# Mutating a minibinder against a bacterial nucleotidyltransferase domain protein

The target is a bacterial nucleotidyltransferase domain protein.

Target sequence: MIDKKTIEEVKNRLVKTYNPLAIYIFGSYAWGSPTEDSDLDLLIIIDKSNEKSYSRSIAGHKALFGVGISKDIIIYTKEEFDKISENITTLGYKIKREGELIYARA

Starting binder sequence: SDEEKIKELVKELLQVPDDDKSKVAKKILKIIRKQKSKDIKIYLMKLTLKLVKKYDKDKDEDLILFLIYYFLSNNPDIKIKDLIDN

Backbone model:
């Protein structure tokens, strides 16, 4: 559905926007069979934030104008991601195990 | 009706914890995406924003900005001027 060049462009824009620790793809693009109606589900891990979760994603949606794909963006701090991914019933746990890591800060 | 569904989803959006608001916004976007007419999509987007502005007791400007940019990034044929004009 989404070619490799588009994924690379998304990654590059989000790295510039967030200077993140990591970016994962999750959902149908990572562990399923994506369709025309599927969203590209993105998780971005950052060092710290005092903002509400949806506030953090505003900059990402602005950065991805014109890319022309359906997408969802979730931003967690490292501490939040570590905490939520401890529980095996959570999406965070599944992302850590089955998500596609497309960027990690060196 | 789709208007009625959006009214109920806005109530849910304003009640759920902040971490769950994106999930409710996705439900709203799915209703909007099903519309065949660009004009109807814009109408439903404006209705959503109007209801959030009217009923959000916290008057959270970031929630409004999130919805605007979430809608626009996922509907590239719609421009910000379409949502803020009149």
């Amino acid at each position: 559905m989404i070619d490799k060049k588009t994924i690379e462009e998304v990654k590059n824009r989000l790295v510039k926007t967030y200077n993140p620790l990591a970016i994962y793809i999750f959902g149908s693009y990572a562990w399923g069979s994506p369709t025309e109606d599927s969203d590209l589900d993105l998780l971005i891990i950052i060092d710290k934030s005092n903002e509400k979760s949806y506030s953090r994603s505003i900059a990402g949606h602005k950065a991805l104008f014109g890319v022309g794909i359906s997408k969802d963006i979730i931003i967690y701090t490292k501490e939040e991601f570590d905490k939520i991914s401890e529980n095996i019933t959570t999406l965070g746990y599944k992302i850590k195990r089955e998500g596609e890591l497309i960027y990690a800060r060196a | 009706s789709d208007e009625e569904k959006i009214k109920e989803l806005v109530k849910e959006l304003l009640q759920v914890p902040d971490d769950d608001k994106s999930k409710v916004a996705k439900k709203i976007l799915k209703i909007i995406r099903k519309q065949k007419s660009k004009d109807i999509k814009i109408y439903l987007m404006k209705l959503t924003l109007k209801l959030v502005k009217k009923y959000d007791k916290d008057k959270d400007e970031d929630l409004i900005l999130f919805l605007i940019y979430y809608f626009l990034s996922n509907n590239p044929d719609i421009k910000i001027k379409d949502l803020i004009d009149n």

Every structure here is a computed model, and every effect on binding is predicted from such models rather than measured.

## S73Y

The first candidate carries S73Y, in the binder's helix 4, and ranks far lower than the starting design. The serine fits against target H61 and F65, hydrogen bonding to H61 and, through its backbone, to target K71. With tyrosine there, the model cannot place the binder reliably, probably because the ring is too large for the site. The starting design remains the incumbent.

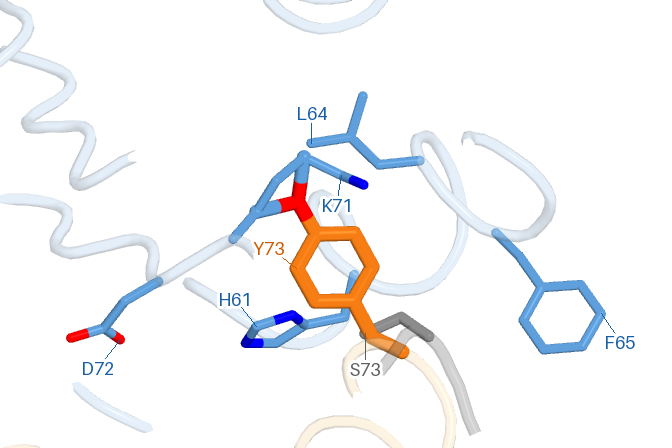
S73Y beside target H61, F65 and K71, with the old side chain in gray, the new one in orange and target residues in blue. These views use one predicted model apiece and draw its polar contacts as dashes; some don't hold up in repeat predictions, and the text doesn't count them.

## S22R

S22R, in helix 2, is predicted to be beneficial. The serine only grazes target Y54, whereas arginine lies against target D72 and I74 and forms a salt bridge with D72. Binder K26 gives up its packing against that aspartate, and binder Y70 its hydrogen bond to it. The trade seems worthwhile because arginine offers both a charged tip for the carboxylate and a long stem for nonpolar contact. This candidate becomes the incumbent.

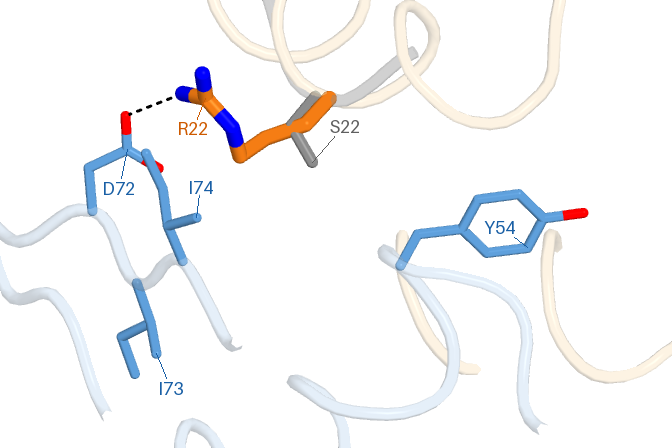
S22R with target Y54, D72, I73 and I74.

## K26H/K57E/L65E

Together, K26H/K57E/L65E rank lower than the incumbent. In helix 2, binder K26 forms salt bridges with target D39, D41 and D72, while histidine keeps only a hydrogen bond to D39. In helix 4, binder E65 sits closer against target I58 than the leucine does and pairs with target K62. Loop position 57 has no lasting contact either way.

Elsewhere, binder D60 stops resting against target Y54, and binder D62 loses its hold on target S55. The losses appear to outweigh the new salt bridge, though this candidate cannot apportion the blame, and it is discarded.

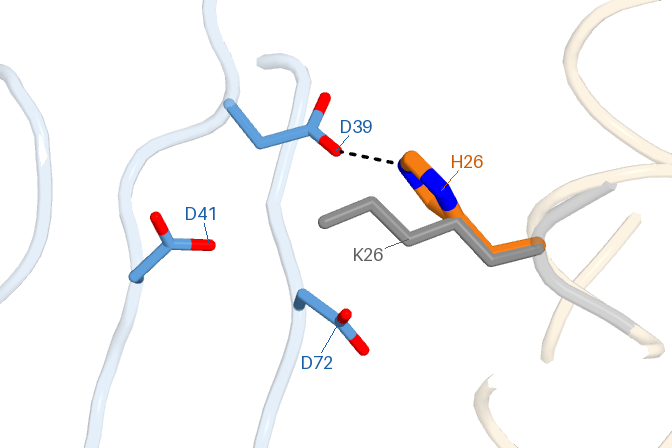
K26H with target D39, D41 and D72.

## D62E

Lengthening an acid in helix 4 with D62E is predicted to be neutral. Glutamate preserves the hydrogen bond to target S55 but loses the aspartate's close fit against target S55 and I58, and binder D60 no longer leans on target Y54. Those contacts seem to count for little here. The incumbent keeps D62.

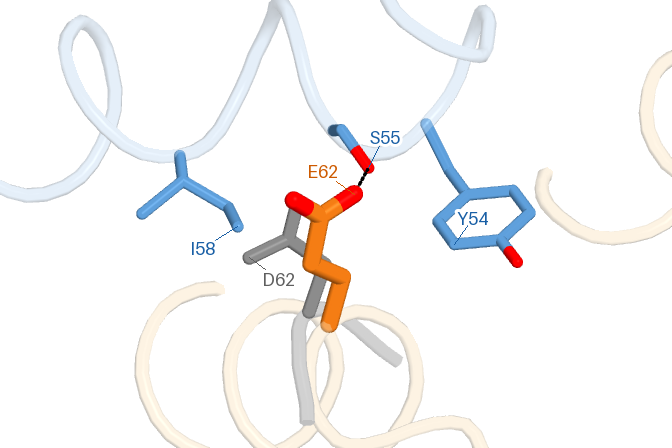
D62E with target Y54, S55 and I58.

## K26H

On its own, K26H ranks lower. Again the lysine's salt bridges to target D39, D41 and D72 give way to a hydrogen bond with D39. Histidine is shorter and mostly uncharged at neutral pH, so in this background it is probably a poorer partner for the acidic cluster. The mutation could account for at least part of the earlier triple's decline, and the incumbent stands.

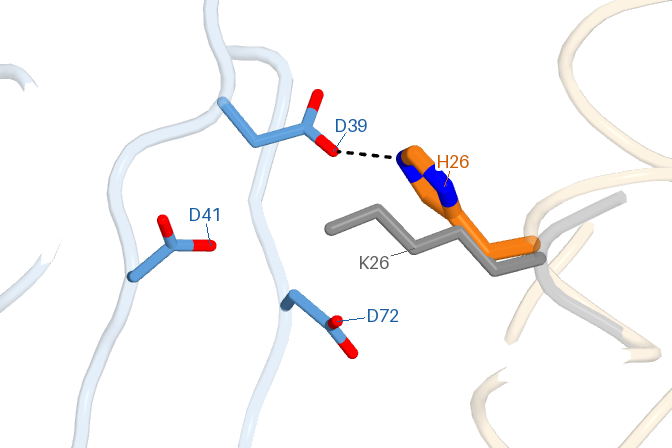
The single mutation K26H beside target D39, D41 and D72.

## F66M/Y70M/D77E

The combination F66M/Y70M/D77E is predicted to be strongly deleterious. In helix 4, binder F66 spans target Y54 and I58, but methionine reaches only Y54. A turn along, binder M70 touches target H61 as the tyrosine does, and loop position 77 stays off the interface.

New packing of binder K26 against target D72, and of binder L65 against target I58, does not compensate. Losing the ring at 66 is a plausible cause, although the mutations are not separated here. None is kept.

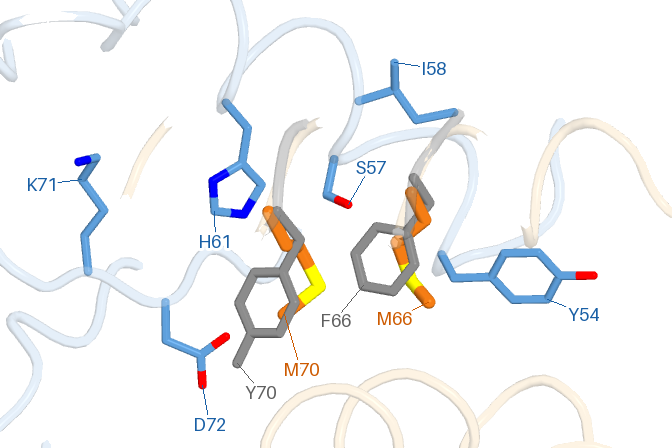
F66M and Y70M with target residues including Y54, I58, H61 and D72.

## L72Y

With L72Y in helix 4, the candidate ranks lower. Leucine and tyrosine both lie against target F65, so the contacts do not explain the drop. A larger, stiffer side chain with a polar tip may simply fit that hydrophobic spot less well. The leucine stays.

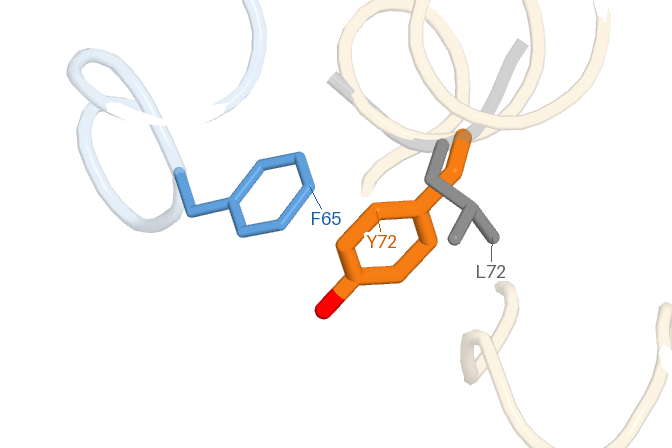
L72Y next to target F65.

## I78V

I78V leaves the ranking essentially unchanged. This binder loop position makes no persistent contact with the target as either residue, which is consistent with a small trim having little effect. The mutation is not carried forward.

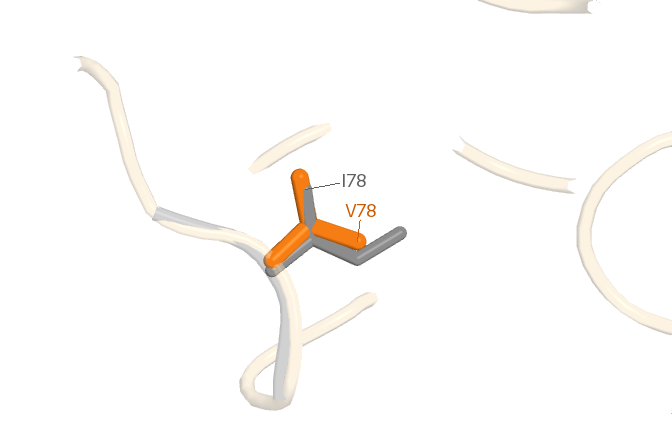
I78V, with no target residue near enough to be drawn.

## L63F

The helix 4 mutation L63F is predicted to be deleterious. Phenylalanine meets target Y54, just as leucine does, and finds no new partner. The contacts give no clear reason, but binder D18, K21, D60 and F66 also surround that tyrosine, so room for another ring may be limited. The incumbent retains L63.

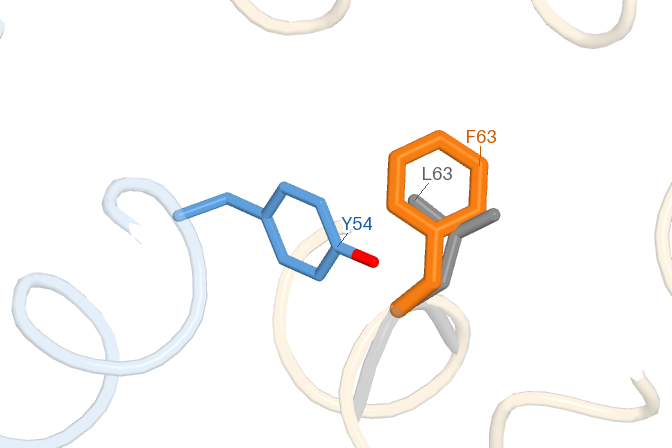
L63F next to target Y54.

## D19S/F66R/L72Y

The candidate bearing D19S/F66R/L72Y ranks far lower. In the incumbent, D19 in helix 2 just brushes target S53, F66 covers target Y54 and I58, and L72 meets target F65. The variant has no trustworthy docked arrangement, so its contacts cannot be read. Putting a charge into the hydrophobic contact at 66 is a likely problem, but L72Y is already unfavorable alone, and the share of each is unknown. All are dropped.

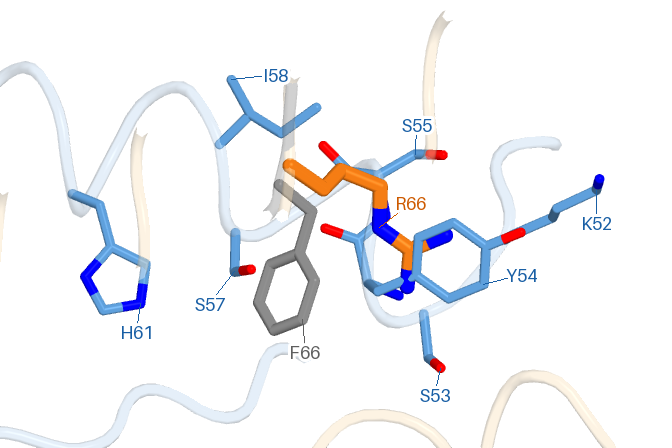
F66R, with the variant laid onto the incumbent's pose, among target residues including Y54, I58 and H61.

## D18F

D18F, in helix 2, is predicted to be highly deleterious. Both side chains lie against target K52 and Y54, but only aspartate can form the salt bridge with K52. Charge pairing apparently matters more here than added hydrophobic surface, and D18 is retained.

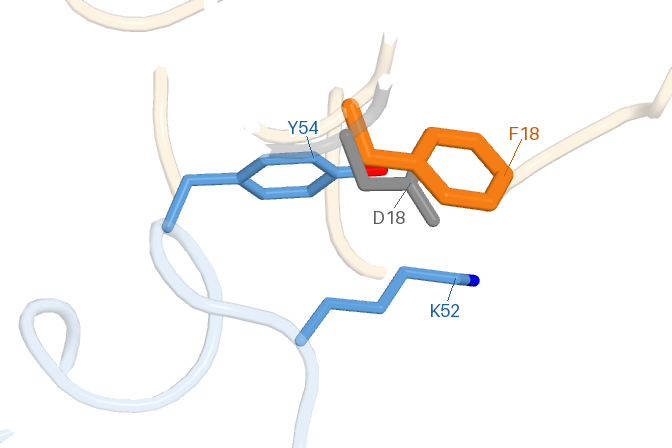
D18F with target K52 and Y54.

## Y55E/F66M/L83V

Y55E/F66M/L83V ranks lower than the incumbent. Binder positions 55, in helix 3, and 83, in helix 5, have no stable target contact before or after. Binder M66 again keeps target Y54 and loses I58, while binder Y70 recovers its hydrogen bond to target D72. The repeated loss at I58 points toward F66M, although the other mutations could affect the binder's own fold. The candidate is set aside.

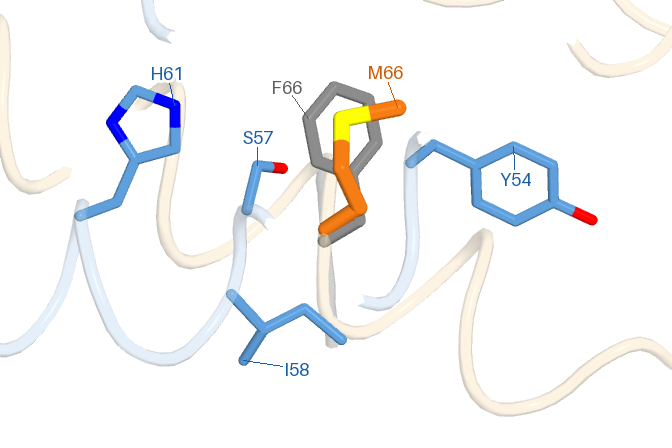
F66M with target Y54, S57, I58 and H61.

## R22H

Exchanging the helix 2 arginine through R22H gives a candidate that ranks lower. Histidine still touches target I74 but loses both the packing and the salt bridge with target D72. Binder K26 also loses its salt bridge to D72 and settles against target D39. This suggests that arginine's value lies largely in engaging D72, and R22 stays.

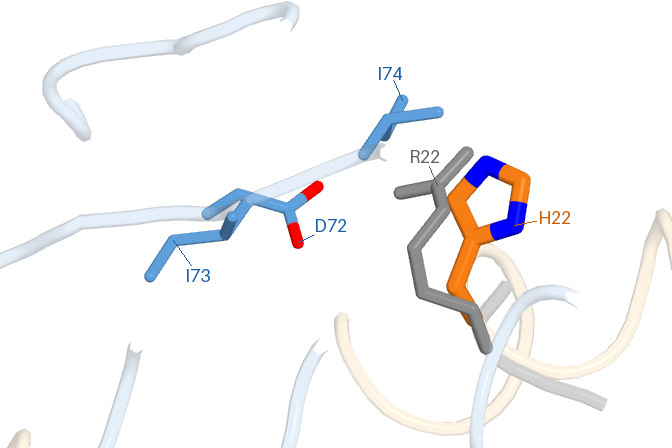
R22H with target D72, I73 and I74.

## K26H/Y70M/D85N

The combination K26H/Y70M/D85N ranks higher. Binder H26 again forfeits the lysine's salt bridges, but now it rests against target D72 and hydrogen bonds to it, instead of to D39. Binder M70 maintains the contact with target H61, and loop position 85 remains away from the interface.

Since K26H alone is predicted to be deleterious, the company it keeps matters. Perhaps replacing the bulky tyrosine at 70 lets histidine settle beside D72. Neither Y70M nor D85N is tested alone, however, so the credit belongs to the set, which is carried forward as the new incumbent.

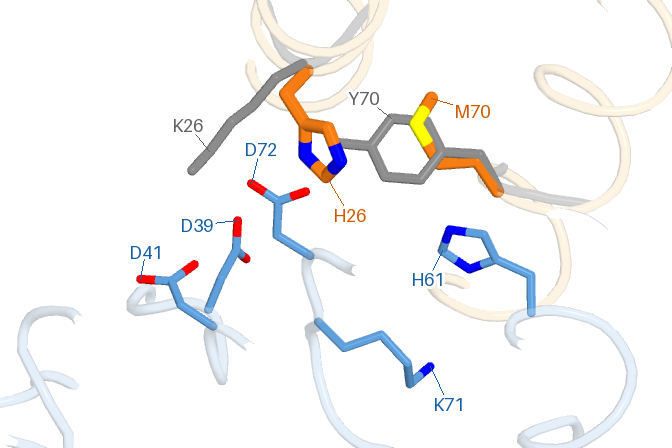
K26H and Y70M with target D39, D41, H61, K71 and D72.

## I32V/Y55L/I80K

Against the new incumbent, I32V/Y55L/I80K is predicted to be neutral. These binder positions lie in helices 2, 3 and 5, respectively, and none engages the target consistently with either side chain. The interface has little to gain or lose from them, and they are not adopted.

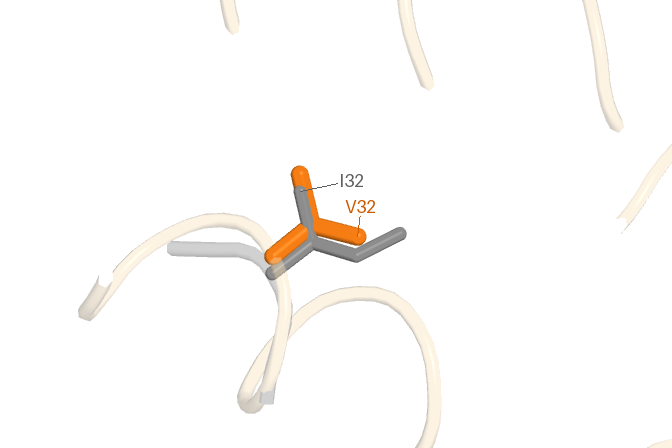
I32V, with no target residue within drawing range.

## R22Y

R22Y ranks much lower. Like histidine at this helix 2 position, tyrosine keeps target I74 and lets go of target D72. The hydrogen bond from binder H26 also moves from D72 to target D39. Neither ring reproduces arginine's reach and charge, and each disturbs residue 26, suggesting that the two binder positions work together around D72. The arginine is kept.

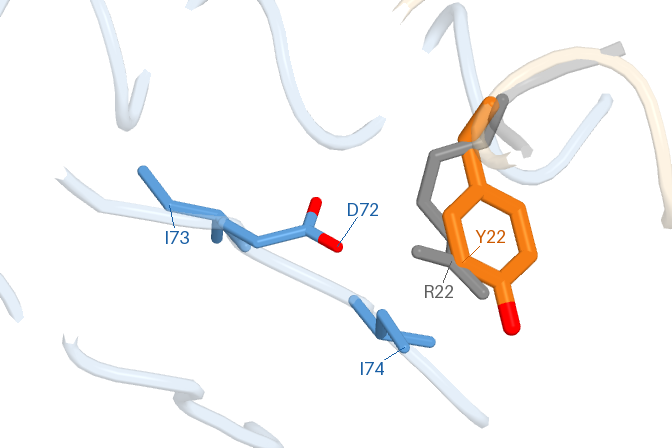
R22Y with target D72, I73 and I74.

## D62E in the S22R/K26H/Y70M/D85N background

In this background, D62E ranks about level with the incumbent. Glutamate retains the hydrogen bond and packing with target S55, loses target I58, and no longer sits close to the like charge of target E51. Binder D19 gains a hydrogen bond to target S53, while binder D60 loses its packing against target Y54. These small changes plausibly cancel, and the incumbent is unchanged.

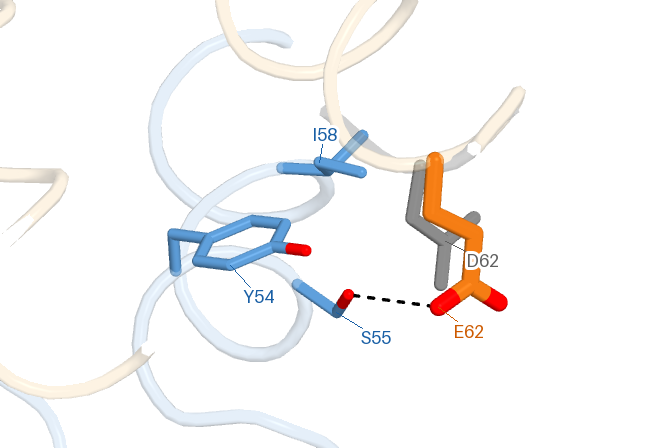
D62E in this background, with target Y54, S55 and I58.

## F66M/M70H/S73M

Changing helix 4 with F66M/M70H/S73M is predicted to be strongly deleterious. Binder M66 once more misses target I58, while binder H70 still touches target H61. Binder M73 lies against target H61, L64 and K71, but lacks the serine's hydrogen bonds and its contact with target F65.

The effects spread: binder Y69 leaves target F65, binder R22 loses its packing against target D72, and binder H26 gains a hydrogen bond to target D39. Extra bulk at 73 may shift the helix, though no single mutation can be blamed. The candidate is not kept.

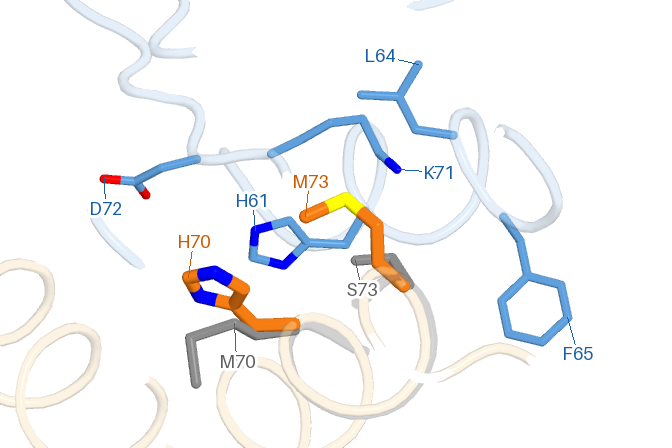
S73M and M70H with target H61, L64, F65, K71 and D72.

## The final design: S22R/K26H/Y70M/D85N

The best design overall combines S22R with K26H/Y70M/D85N. It ranks far higher than the start, and its interface is modelled with confidence.

Final binder sequence: SDEEKIKELVKELLQVPDDDKRKVAHKILKIIRKQKSKDIKIYLMKLTLKLVKKYDKDKDEDLILFLIYMFLSNNPDIKIKDLINN

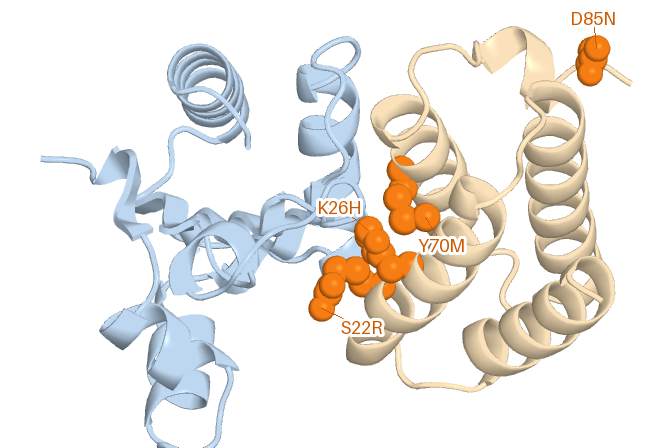
The whole final complex, with the target in pale blue, the binder in pale orange and the side chains that differ from the start as orange spheres.

## What this target wants from a binder

The predictions favor a polar helix 2 matched to the target's charges. Binder position 22 does best as arginine, reaching target D72 and I74, and position 18 as aspartate, paired with target K52. Histidine at 26 is favored only in the company of M70 and N85, where it engages target D72; without them, lysine ranks higher. Binder R33 pairs with target D39, though no mutation tests its importance.

Along helix 4, the predictions favor closely fitted, largely hydrophobic contacts with target Y54, I58, H61 and F65. On the binder, that means leucines at 63 and 72, methionine at 70 within its combination, and a small, hydrogen-bonding serine at 73. Phenylalanine appears preferred at 66, where it spans Y54 and I58, although that evidence comes entirely from combined mutations. Position 62 accepts either acid.

The changes to avoid are aromatic replacements at binder positions 18, 22, 63, 72 and 73, especially those that remove a salt bridge or crowd the serine's site. Mutations confined to positions away from the interface bring no predicted gain here.